Side-chain substitutions in a minibinder against a flavin reductase family protein

The target was a flavin reductase family protein from Micromonosporaceae.

Target sequence: MTTHPTDLDNRRLREVLGEFATGVAVVAAESASGPVGMTVNSFTSVSLDPPMVLVCLANAASTTRAVTASGAFGISILGRDQRGICDTFAAKRPDKFAGVPCGATHRGAPLIDDALAHLDCRVHRVLPAGDHVVVIGTVEDATANGHGEPLTFFRGTLS

Starting binder sequence: SNMTSKELAEYLLSRKDLPKKEEKGEHARVFTFEIAGYEITVFIIEFDGKTFYGVIIEDIEEEN

The predicted pose of the binder on its target:
């Protein structure tokens, strides 16, 4: 198969993909060895009644194991001033919660303080999906603080 | 406004010229793209008779 010089223009593709803006959130859970969490750039509404969402999580992540083992998770939708939190929870390192103020869901999953919104979720289903799982959760409580602007991933940057 | 996972998934899958890996499971089809310095994983999820979409985007290109 002969490839044309313009068939895969990585610079143009990166520019097009950068026009898709996403929000940024932290999914967190308690584990036997303490709180765990990871940054995600999307979650999906599944139903409004009953209220349900889904997230896709890597099997290898400690957060994924904690979510499945505990049956509960919190979602914190990050505000524009929380770029440091986003970077911390995107990194692959232990003890991400050191120095990070948190509340908790009713079932003890961490919720990042000062986030724009919090979702208190109970695991409903875990669906295998290759190297990932799709976690479907029932939303038991949802709050929004009503202030601030969202942290977004747009054009390959956070803002 | 935020782009939906469905819109991004449909765009990437409509690009037949893009190399991708597919894994098919009982409840989801999973497509992995390594394009333009991103690793993008697209999930097409069947649940309760409806189709949902998930997307994971990771920046794998590092400037040295």

All structures and changes in binding described here were computed, not measured.

Mutant 1. Changing binder Phe43 to Met seemed, by prediction, to hurt binding badly. The phenylalanine had rested against target Cys56, Ala129 and His132, whereas the mutant could not be placed on the target reliably. A flexible methionine probably could not stand in for the broad, rigid ring. The starting sequence remained the working design.

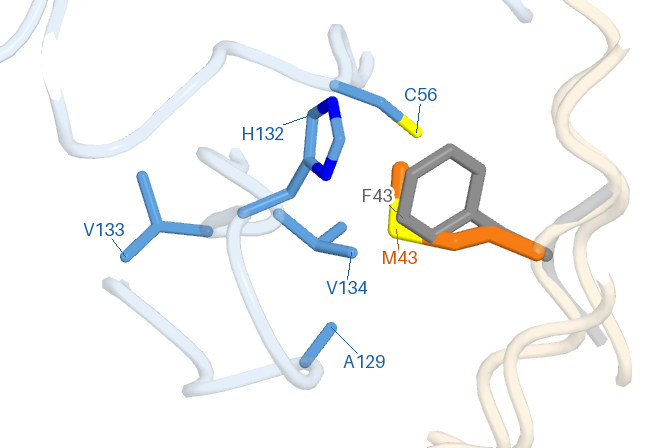
Phe43 to Met, overlaid on the earlier pose near target Cys56, Ala129 and His132, with the old side chain gray, the new one orange and target residues blue. Throughout, dashed lines are the polar contacts of just the one model drawn; the text counts only contacts that most of the models share.

Mutant 2. Once Glu46 to Phe was introduced in the binder's third strand, the predicted interaction weakened sharply. The glutamate had only grazed target Leu127, and the mutant had no dependable binding mode. So slight a contact did not explain the loss.

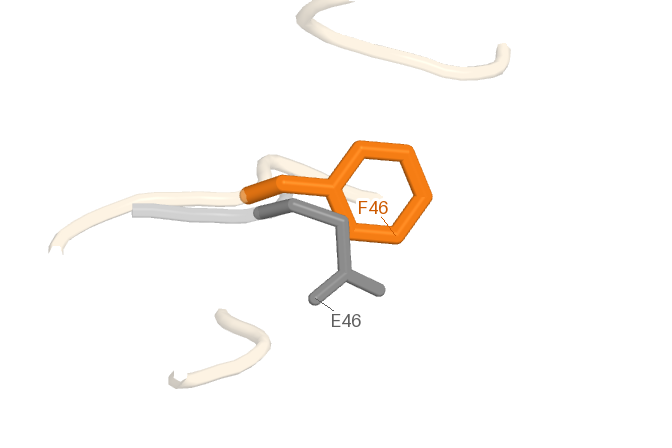
Glu46 to Phe, overlaid on the earlier pose, with no target residue near enough to draw.

Mutant 3. The mutant combining Leu8 to Thr with Ile57 to Thr showed greatly reduced predicted binding. Leu8, in the binder's helix, had leaned on target Phe20, while Ile57, in the fourth strand, had made a backbone hydrogen bond to target Asn41. No trustworthy complex emerged. Both substitutions removed nonpolar bulk, but their effects could not be separated.

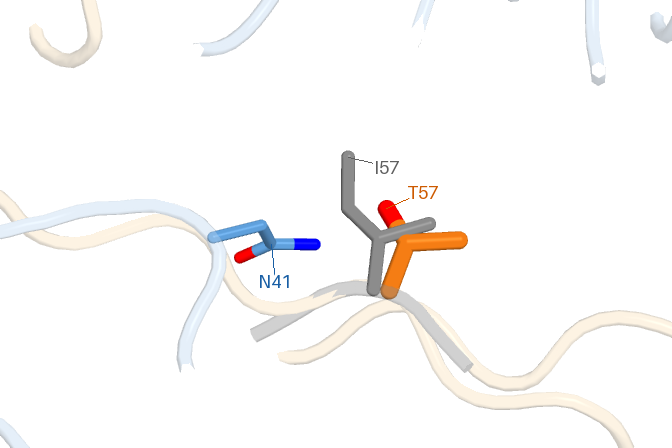
Ile57 to Thr, overlaid on the earlier pose beside target Asn41.

Mutant 4. Together, Thr51 to Ile and Gly54 to Gln were expected to strengthen the complex. Binder position 51 made no lasting target contact in either form. Gly54, in the same fourth strand, had hardly reached target Cys56, but glutamine packed against Leu54 and Cys56 and hydrogen-bonded to Ser42. Contacts also shifted along the helix, and binder Tyr38 gained a hydrogen bond to target Arg14. The glutamine plausibly filled vacant space, although neither substitution was tried alone. This mutant became the working design.

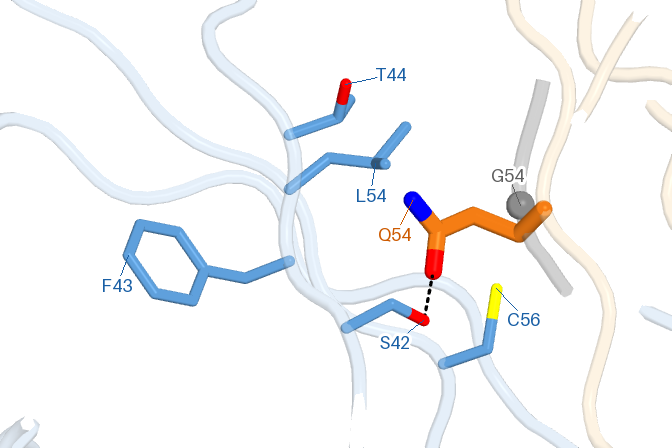
Gly54 to Gln among target Ser42, Thr44, Leu54 and Cys56.

Mutant 5. The Tyr38 to Asp substitution appeared highly damaging to predicted binding. This third-strand tyrosine had touched target Arg14 and Leu17 and hydrogen-bonded to the arginine. Aspartate formed a salt bridge with Arg14 but lost Leu17. The binder shifted, giving up helix contacts with target Val16 and Phe20 and the salt bridge from its Arg15 to target Asp9. The new ion pair apparently did not repay that rearrangement.

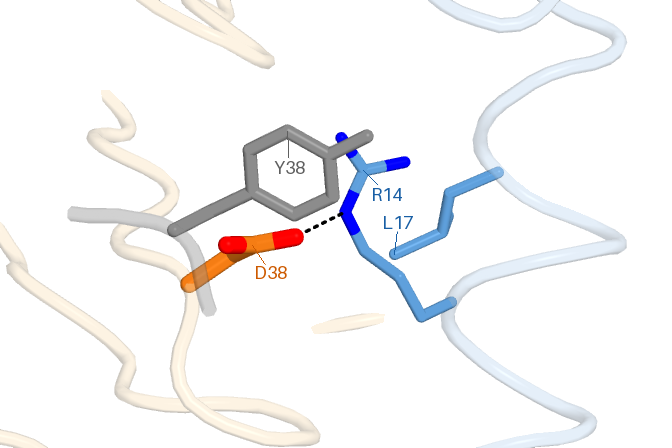
Tyr38 to Asp beside target Arg14 and Leu17.

Mutant 6. With Leu8 to Trp in place, the modelled interaction became much weaker. The leucine had packed on target Leu17 and Phe20. Tryptophan kept both and added Val16, but binder Ser5 lost its contact with Phe20. The large indole may have kept the helix from seating closely, despite reaching more of the target.

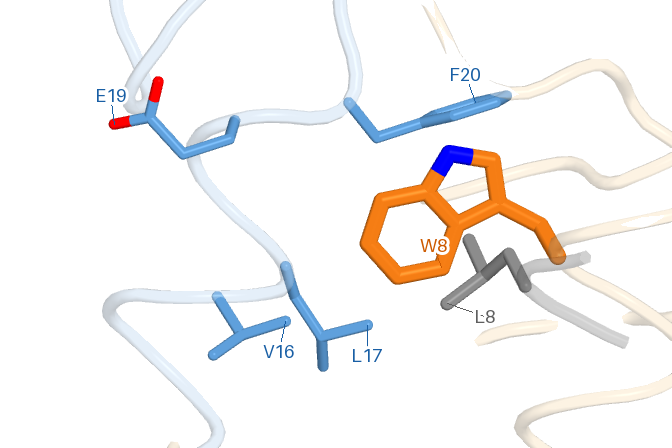
Leu8 to Trp near target Val16, Leu17 and Phe20.

Mutant 7. The Ser5 to Ala mutant showed improved binding in the prediction. Both side chains lay against target Phe20, and no contacts changed elsewhere. Alanine may have been favored because a methyl group suits an aromatic face better than a hydroxyl does, or because it stabilizes helices. The substitution joined the working design.

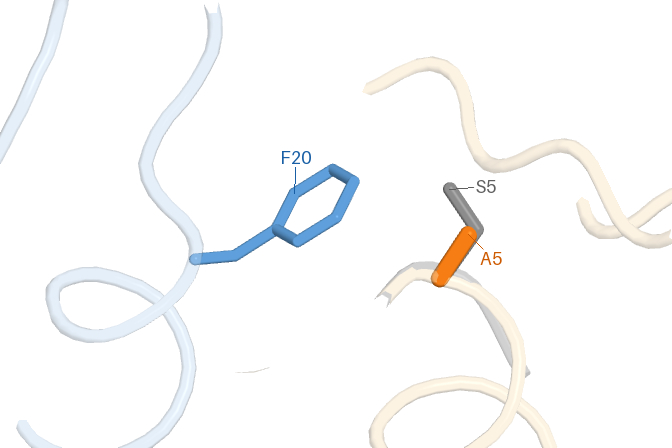
Ser5 to Ala beside target Phe20.

Mutant 8. Ala36 to Val was expected to leave the complex about as strong as before. This binder loop residue had touched target Asn10 and Arg14, with a backbone hydrogen bond to the latter. Valine added Leu13 but lost that bond, and binder Tyr38 also let go of Arg14. Gains and losses seemingly cancelled, and alanine was retained.

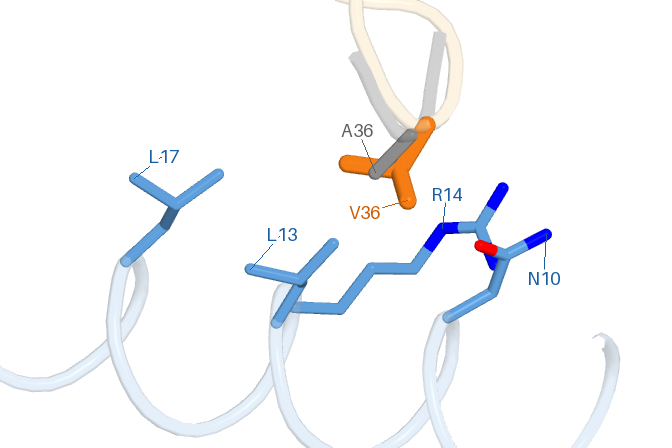
Ala36 to Val among target Asn10, Leu13, Arg14 and Leu17.

Mutant 9. Changing Met3 to Lys seemed to hurt computed binding. Near the binder's amino terminus, methionine had brushed target Val16, Glu19, Phe20 and Ala21. Lysine held no persistent contact, even with the acidic Glu19, and binder Asn2 and Ala36 lost their contacts with target Ala21 and Asn10, respectively. The charged side chain perhaps preferred solvent to this mostly nonpolar surface.

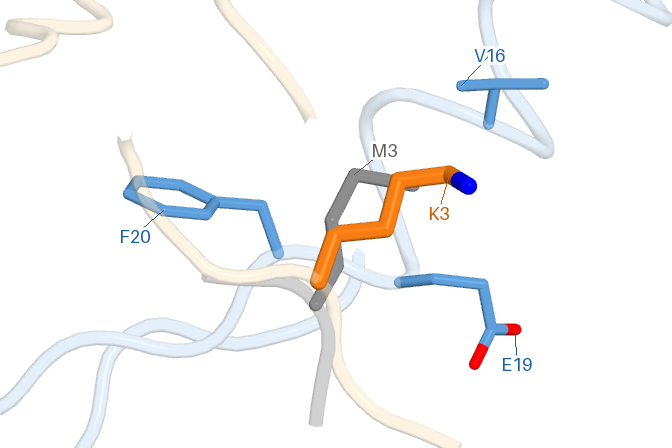
Met3 to Lys near target Val16, Glu19 and Phe20.

Mutant 10. Once Ile57 to His was introduced, the predicted interaction weakened. In the working design, the isoleucine had packed on target Leu17, whereas histidine met target Phe153 instead. Binder Tyr38 also left Leu17, while Leu12 and Ile35 moved onto it. An aliphatic side chain probably suited this patch better than a polar one, a reading compatible with the earlier threonine double mutant.

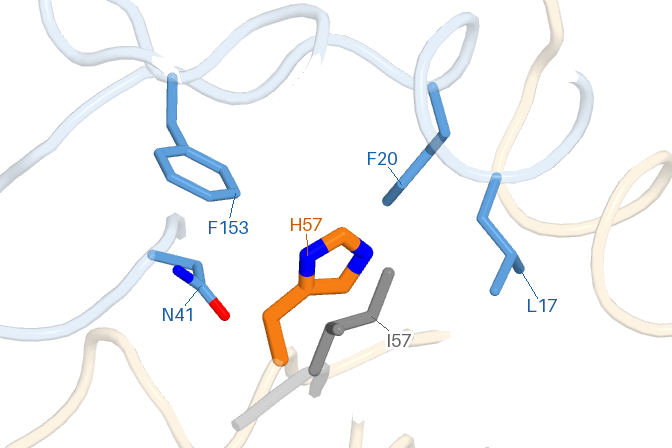
Ile57 to His among target Leu17, Phe20, Asn41 and Phe153.

Mutant 11. The Tyr38 to Gln mutant showed essentially unchanged predicted binding and was not adopted. Glutamine gave up the tyrosine's contacts with target Arg14 and scarcely reached Leu17, but binder Leu12 and Ile35 came into contact with that leucine. The ring therefore appeared dispensable, suggesting that aspartate had suffered from its charge or short reach.

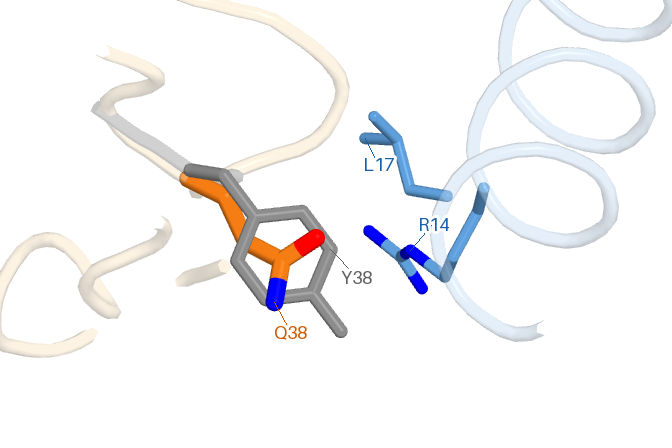
Tyr38 to Gln beside target Arg14 and Leu17.

Mutant 12. Tyr11 to Arg was expected to weaken the complex. From the binder's helix, the tyrosine had covered target Leu13 and Val16, while arginine found no stable partner. The hydrogen bond from binder Tyr38 to target Arg14 also disappeared. A flexible cation was presumably a poor cover for two aliphatic side chains.

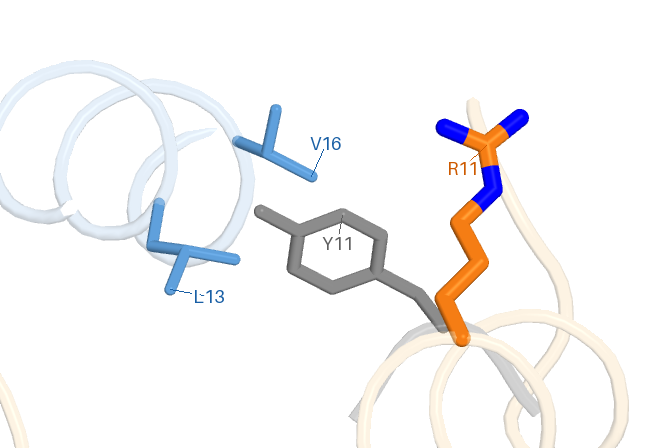
Tyr11 to Arg beside target Leu13 and Val16.

Mutant 13. The Gly25 to Glu substitution seemed to help predicted binding. The glycine, in the binder's first strand, had made no sustained target contact. Glutamate lay along target Pro128 and Ala129 and hydrogen-bonded to the backbone of Gly130. Its methylene groups likely supplied packing while its carboxylate accepted the bond. It was carried into the working design.

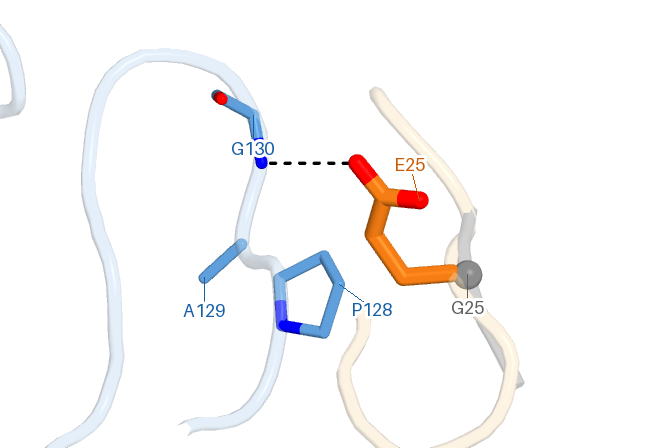
Gly25 to Glu beside target Pro128, Ala129 and Gly130.

Mutant 14. After Phe52 to Tyr was introduced, the modelled interaction weakened severely. This fourth-strand phenylalanine had sat against target Val46 and Leu54, and the mutant yielded no reliable arrangement of the two chains. The added hydroxyl may have lacked room or a hydrogen-bonding partner in that nonpolar site.

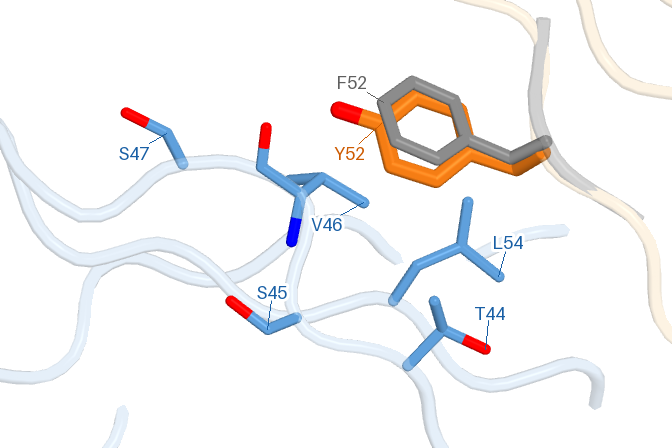
Phe52 to Tyr, overlaid on the earlier pose near target Thr44, Val46 and Leu54.

Mutant 15. The Ile45 to Leu mutant showed far poorer predicted binding. Isoleucine, in the third strand, had fitted against target Leu54 and Val134, but with leucine the binder's placement became uncertain. Because the two are isomers, shape or the strand preference of a beta-branched residue probably mattered more than hydrophobicity alone.

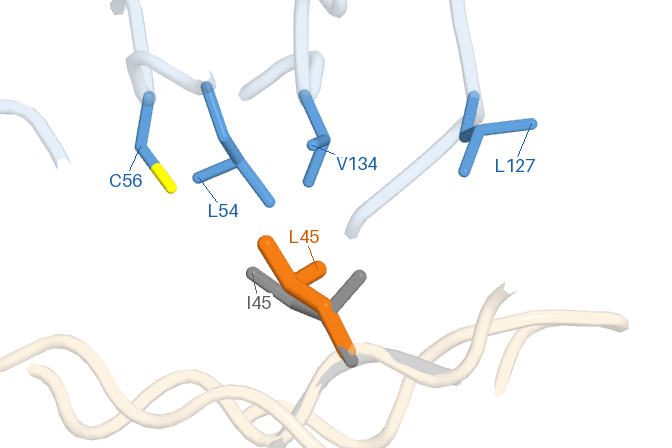
Ile45 to Leu, overlaid on the earlier pose near target Leu54, Cys56, Leu127 and Val134.

Mutant 16. Glu25 to Arg was expected to weaken the complex greatly. The glutamate had engaged target Pro128, Ala129 and the Gly130 backbone, whereas the mutant gave no credible pose. Arginine cannot accept a hydrogen bond through its side chain as glutamate does. Glycine had been tolerated without that bond, however, so the added bulk or positive charge was probably also at fault.

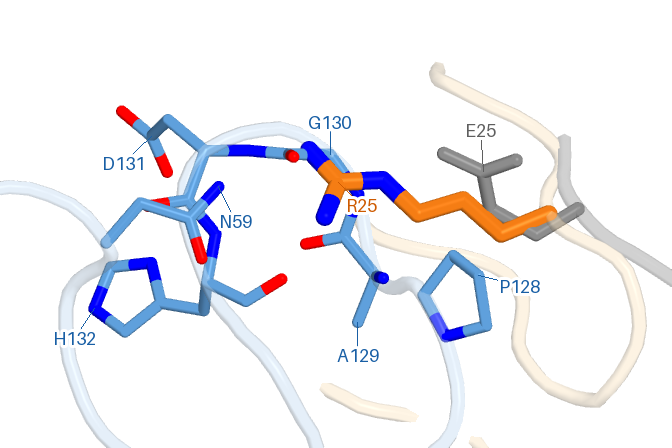
Glu25 to Arg, overlaid on the earlier pose near target Pro128, Ala129, Gly130 and Asp131.

Mutant 17. Changing Thr4 to Ile appeared to hurt predicted binding. Both residues, just ahead of the binder's helix, made only glancing contact with target Phe20, so the contacts offered no explanation. Threonine was kept.

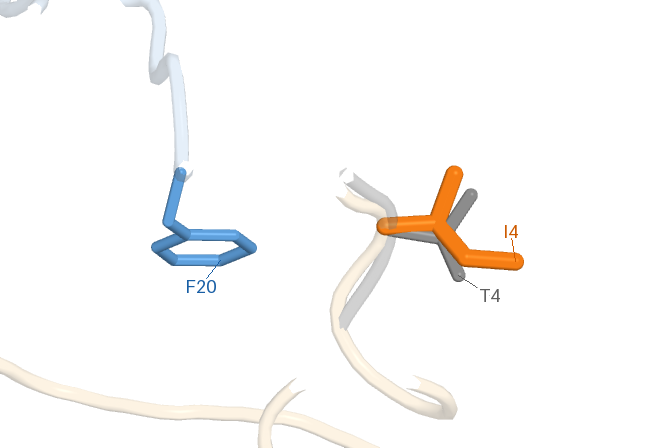
Thr4 to Ile near target Phe20.

The best design overall was mutant 13, which carried Ser5 to Ala, Gly25 to Glu, Thr51 to Ile and Gly54 to Gln. It was predicted to bind far better than the starting sequence, through a confidently modelled interface.

Final binder sequence: SNMTAKELAEYLLSRKDLPKKEEKEEHARVFTFEIAGYEITVFIIEFDGKIFYQVIIEDIEEEN

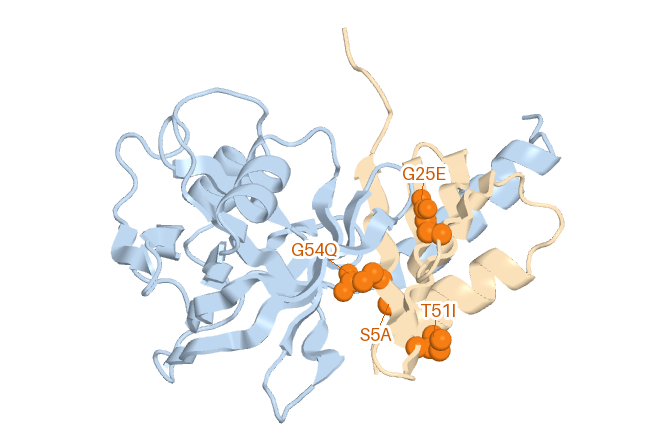
The final complex, with the target pale blue, the binder pale orange and side chains that differ from the start as orange spheres.

The predictions favored closely fitted nonpolar side chains on two target surfaces. Against the target's strands, binder Phe43 covered Cys56, Ala129 and His132, Ile45 met Leu54 and Val134, and Phe52 met Val46 and Leu54. Even conservative replacements at these three positions were strongly disfavored. Against target Leu13, Val16, Leu17 and Phe20, the preferred binder residues were a small Ala5, a medium-sized Leu8, an aromatic Tyr11, and nonpolar Met3 and Ile57.

Polar side chains were favored where they could both pack and hydrogen-bond: binder Glu25 at target Pro128 to Gly130, and binder Gln54, tested only alongside Ile51, at target Ser42 and Thr44. Binder position 36 tolerated valine and position 38 glutamine, without gain. The predictions argued against positive charge at binder positions 3, 11 and 25, aspartate at 38, tryptophan at 8, and hydrophobic replacements for the lightly engaged Thr4 and Glu46.